Designing a minibinder against a Weissella ceti bacteriocin immunity protein

The target, a bacteriocin immunity protein from Weissella ceti or possibly one domain of it: MKTEDVLTLIQESALGLDTKQYPNLAQIFITFYAEKDKNIQGALARLNYALGQYQWDNQFKGPDFISKIRLSIKQVQNVRHGVGMSAAMLPIWFGH

The starting binder, 82 residues long: QSSLSLESISIEDLGNYKNIGVELIEQGRDELADAVDEILDEAMDMARKAGDEEKYNAILELKEEFSEIKKELAKKKAKANQ

The target site combines a helical surface, including Q11, A14, L15, A26, I30 and Y33, with a loop running from L17 to K20. The binder's first helix lies against that loop and I30, its second helix against I30 and Y33, and its N-terminal loop against L15.

All structures and outcomes here come from computational modelling, not from measurement. Each round makes changes in the binder and compares the variant with the parent sequence, the best design up to that point. A variant that ranks higher becomes the parent sequence; otherwise its changes are dropped.

1. What does D13S do in the first helix? Prediction: it ranks higher. Binder D13 hydrogen-bonds to target T19 but sits near the like charge of target D18. Serine keeps a backbone hydrogen bond to T19 and adds one to the backbone of target L17. A small, neutral hydroxyl probably suits this loop because it bonds without charge repulsion. D13S is carried forward.

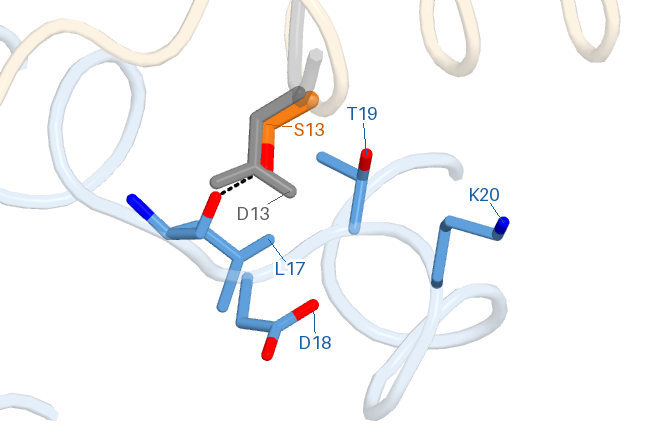
D13S beside target L17, D18, T19 and K20, with the old side chain gray, the new one orange and target residues blue. Throughout, dashed lines are the polar contacts of just the one model drawn; only those that persist from model to model count as bonds in the text.

2. How does N16E/E38Y/A43I fare? Prediction: it scores far below the parent sequence. The variant has no reliable placement, so its contacts cannot be read. In the parent sequence, N16 hydrogen-bonds to target T19, E38 forms a salt bridge with target K36, and A43 grazes target L15. Disturbing any of these could be responsible.

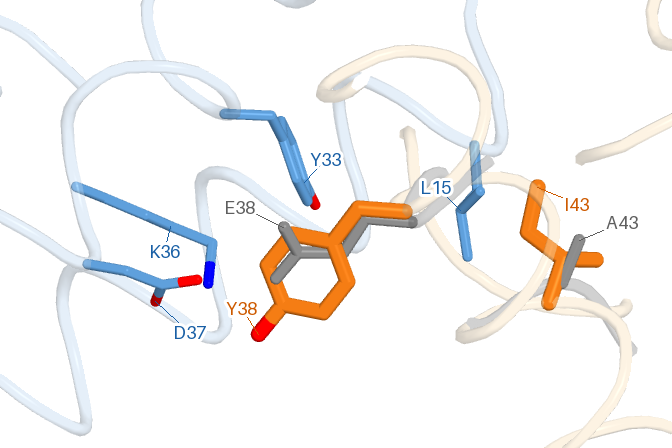
E38Y and A43I near target L15, Y33, K36 and D37, with the variant laid onto the earlier design's pose.

3. What follows from S13D/A35Y/M46K? Prediction: the effect is strongly negative. Aspartate brings negative charge back beside target D18 and loses the bond to target L17. Binder A35 fits against target I30, Y33 and A34, whereas the much larger tyrosine loses I30. K46 lies against target L15, as methionine does. Round 1 argues against the aspartate, and crowding at 35 may add to the cost.

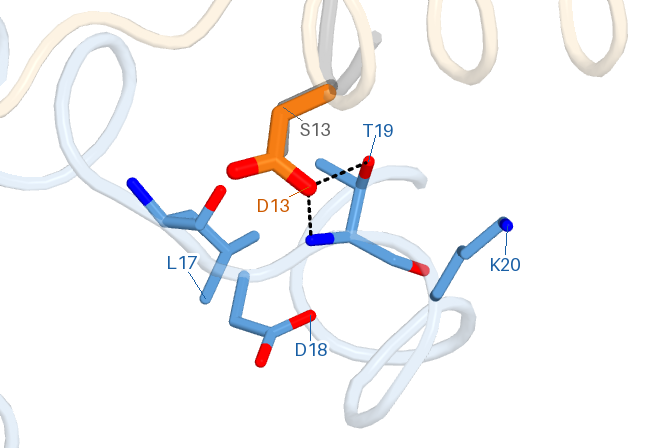
S13D beside target L17, D18, T19 and K20.

4. Does S8A matter? Prediction: the ranking is essentially unchanged. Either residue only brushes target L15 and G16 from the binder's loop, so the hydroxyl seems to contribute little.

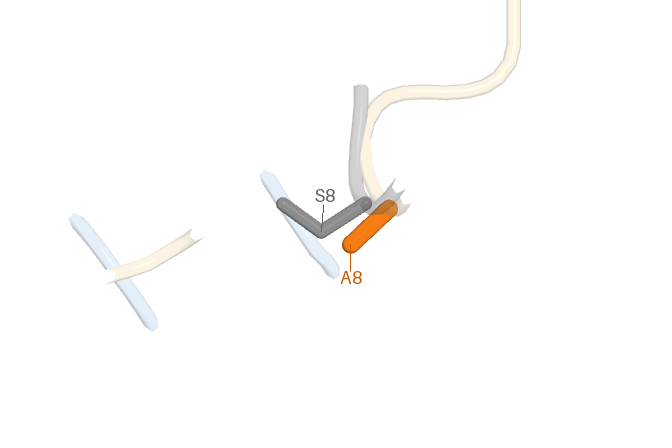
S8A, with no target residue close enough to be drawn.

5. What about S2A/N16W/Y17I? Prediction: it ranks far lower, and its position on the target is uncertain. S2 is peripheral, but N16 bonds to target T19, and Y17 bonds to the backbone of target A14 while covering A14, T19, A26 and I30. Isoleucine has neither tyrosine's reach nor its hydroxyl, and tryptophan is far bulkier than asparagine. Either could unsettle the first helix.

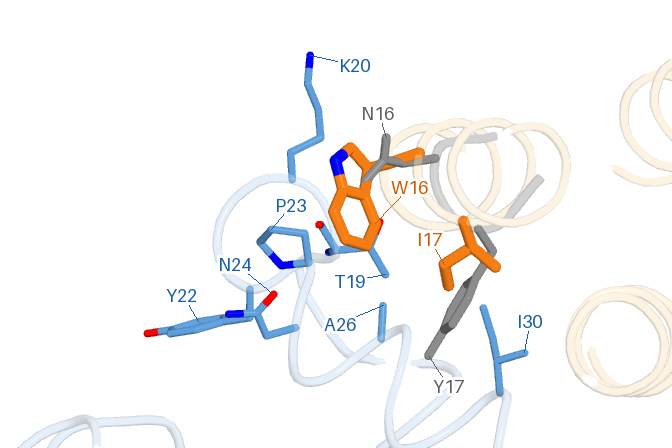
Y17I and N16W near target T19, K20, P23, A26 and I30, with the variant laid onto the earlier design's pose.

6. Where does L4E/Y17F/R29Y land? Prediction: far below the parent sequence. Phenylalanine keeps the ring against target T19, A26 and I30 but lacks the hydroxyl that bonds to target A14. Glutamate at 4 gives up leucine's contact with target E12 and L15, while Y29 finds target F94. The missing hydroxyl is a plausible cause, though it is not tested alone.

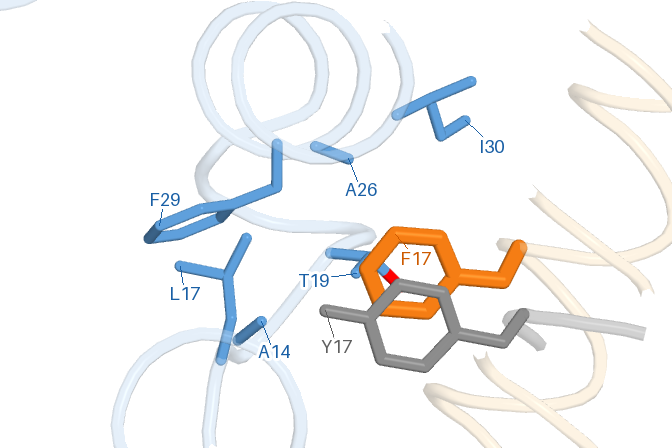
Y17F among target A14, T19, A26 and I30.

7. How does E12S/Y17W/R29K compare? Prediction: it is inferior by the score. Tryptophan keeps tyrosine's contacts, including the bond to target A14. However, S12 loses the salt bridge with target K20, and K29 has no lasting contact. Binder S13 and N16 each lose a hydrogen bond to target T19, which suggests that the larger ring or the missing charge loosens the hold on the loop.

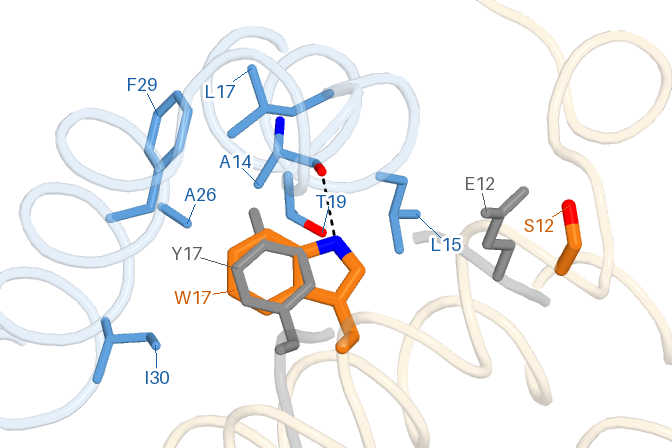
Y17W and E12S near target A14, L15, T19, A26 and I30.

8. What is the effect of S8G/E12D/E42L? Prediction: it scores about level with the parent sequence. G8 remains peripheral, and the shorter D12 loses the salt bridge to target K20. Leucine at 42 trades hydrogen bonds with target Q11 and Y33 for packing that extends to target L15. Gains and losses may cancel, but the salt bridge appears dispensable here.

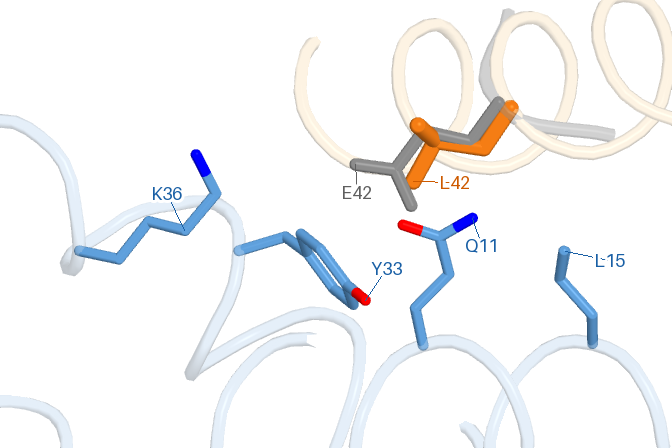
E42L near target Q11, L15, Y33 and K36.

9. What happens with L6I/L32V/E42Q? Prediction: it is superior by the score. Position 6 makes no lasting contact either way, and V32 rests on target I30 as leucine does. Glutamine at 42 gives up the bond to target Q11, keeps the one to Y33 and adds contact with L15. A neutral amide may suit this partly hydrophobic patch, although no change is isolated. All three join D13S in the parent sequence.

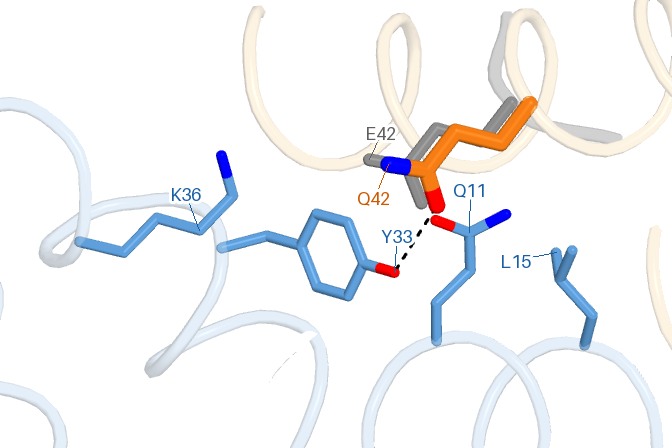
E42Q near target Q11, L15, Y33 and K36.

10. What does A35L do? Prediction: the effect is strongly negative, and the model no longer settles on a placement. Alanine's methyl sits against target I30, Y33 and A34. Since this change comes alone, it is good evidence that the helices meet too closely here for a large side chain, even a hydrophobic one.

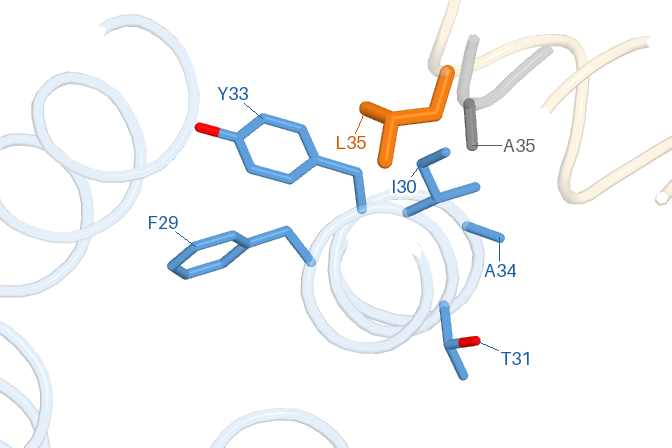
A35L near target I30, Y33 and A34.

11. How does S2K/L4K/Q42W rank? Prediction: far lower. Neither lysine holds on to the target, so leucine's contact with target E12 and L15 disappears. Tryptophan touches target Q11 and L15 but loses Y33, and binder I39 comes away from target I30. The bulky ring may be displacing the second helix.

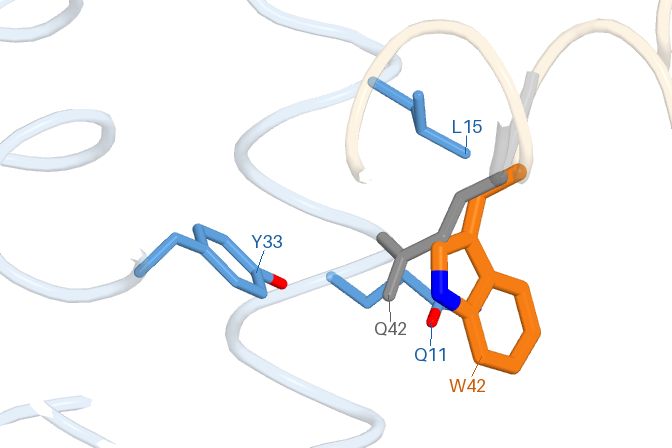
Q42W near target Q11, L15 and Y33.

12. And S8A/V32L/Q42E? Prediction: it scores below the parent sequence. E42 regains its bond to target Q11 but loses L15, and L32 now only skims target I30. Because S8A is neutral in round 4 and I6 remains, the gain in round 9 probably comes from V32, Q42 or both.

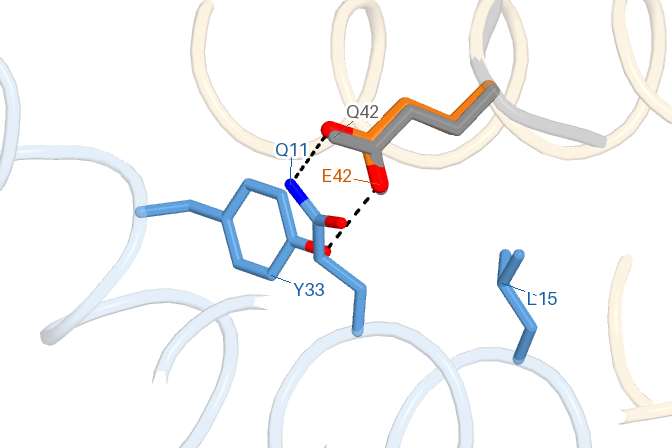
Q42E near target Q11, L15 and Y33.

13. What comes of I9L/E12F/A35E? Prediction: it is far inferior by the score. L9 still meets target L15, and F12 lies on target K20 without a salt bridge. E35, like tyrosine earlier, loses target I30, while binder S13 loses bonds to the target loop. Crowding at 35 is the likeliest explanation, given round 10.

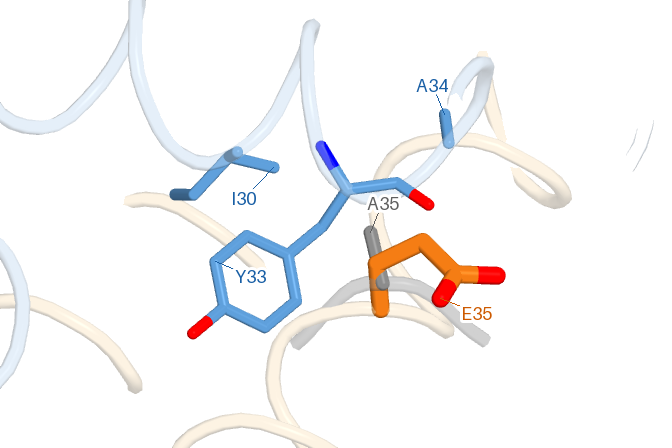
A35E near target I30, Y33 and A34.

14. Where does I9M/E12D/S13I fall? Prediction: it ranks lower. M9 keeps target L15, and D12 again gives up the salt bridge. Isoleucine at 13 lies against target L17 and D18, but its side chain cannot hydrogen-bond to the loop's backbone. As E12D is tolerated in round 8, suspicion falls more on the loss of serine's hydroxyl.

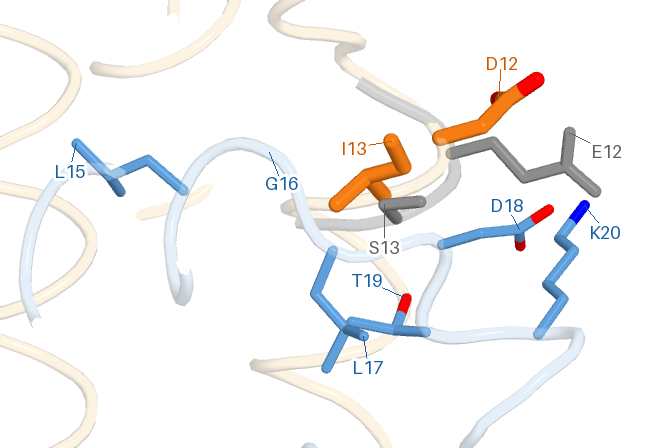
S13I and E12D along target L15 to K20.

15. What does I9F do in the binder's loop? Prediction: the effect is negative. Isoleucine packs against target L15, whereas phenylalanine only grazes L15 and G16. Binder Q42 also loses L15. The rigid ring seems to fit this spot less well than an aliphatic chain.

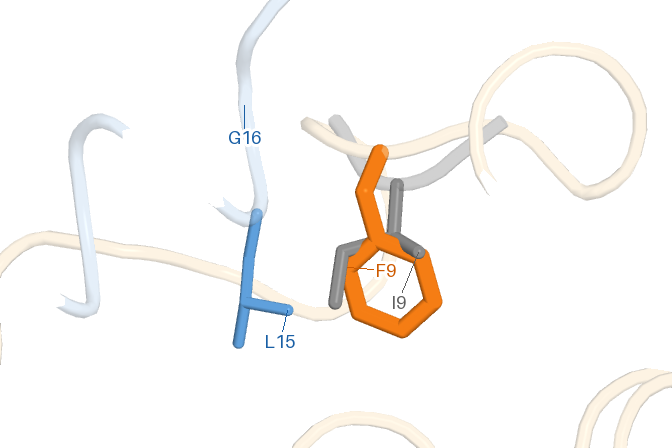
I9F beside target L15 and G16.

16. How does L4K/Y17H/Q42S perform? Prediction: it scores far below the parent sequence. K4 again makes no lasting contact. Histidine covers target T19, A26 and I30 but, like phenylalanine, loses the bond to A14. The short S42 loses target Y33. Both helices give up a hydrogen-bonding anchor, and the cost cannot be divided among the changes.

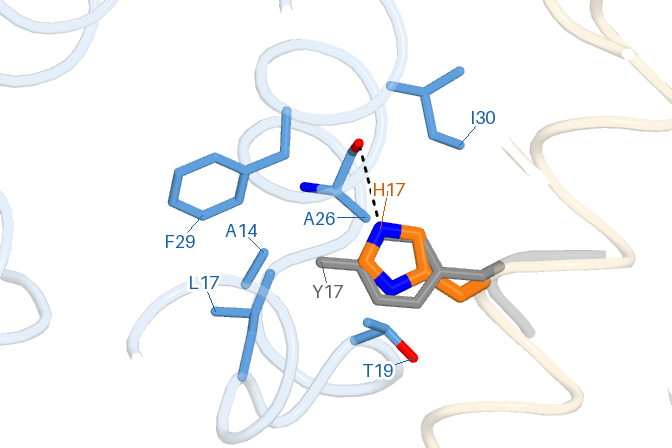
Y17H among target A14, T19, A26 and I30.

17. What is the outcome of L4T/I9M/V36I? Prediction: it ranks about even. M9 and I36 preserve contact with target L15 and I30 respectively. T4 loses leucine's contacts, and binder Q42 loses L15, with no clear penalty. Lost packing at position 4 is therefore unlikely by itself to explain rounds 6, 11 and 16.

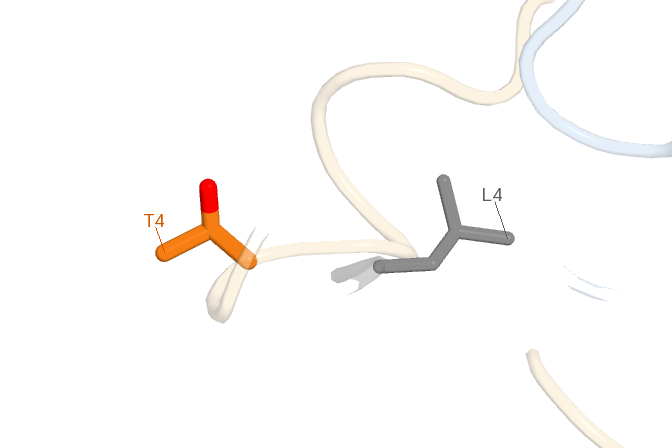
L4T, with the old binder laid onto the new pose and no target residue close enough to be drawn.

The best design comes from round 9 and carries L6I/D13S/L32V/E42Q. It ranks far above the starting binder, and its interface is predicted with confidence.

Its sequence: QSSLSIESISIESLGNYKNIGVELIEQGRDEVADAVDEILDQAMDMARKAGDEEKYNAILELKEEFSEIKKELAKKKAKANQ

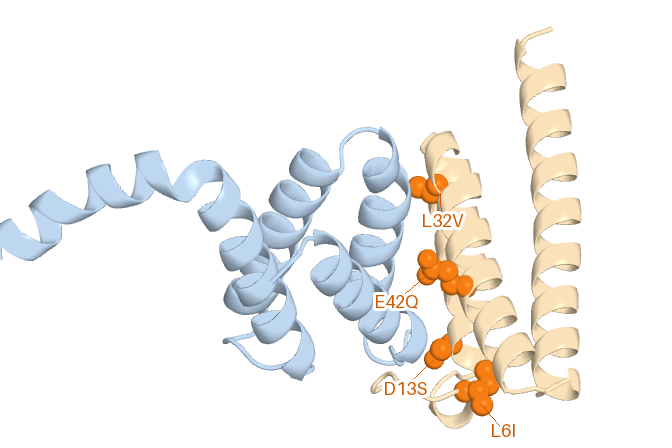
The whole final complex, with the target pale blue, the binder pale orange and side chains that differ from the start as orange spheres.

What does this target want from a binder? The predictions favor serine at binder position 13, bonding to the backbone of target L17 and T19 without placing negative charge beside D18. They favor alanine at 35, where the helices meet closely, and an aliphatic side chain at 9 against target L15. These preferences have support from single changes.

Combined changes suggest keeping N16 against target T19, Y17 with its ring on target I30 and its hydroxyl at A14, and the pairing of V32 with Q42, whose amide bonds to target Y33. Binder I20, L24, V36 and I39 complete the modelled hydrophobic cover over target I30. Position 8 appears tolerant, as does threonine at 4 or aspartate at 12. The predictions argue against bulk at 35, phenylalanine at 9 and aspartate at 13, and less firmly against a charge at 4 or anything at 17 or 42 that loses contact with target A14 or Y33.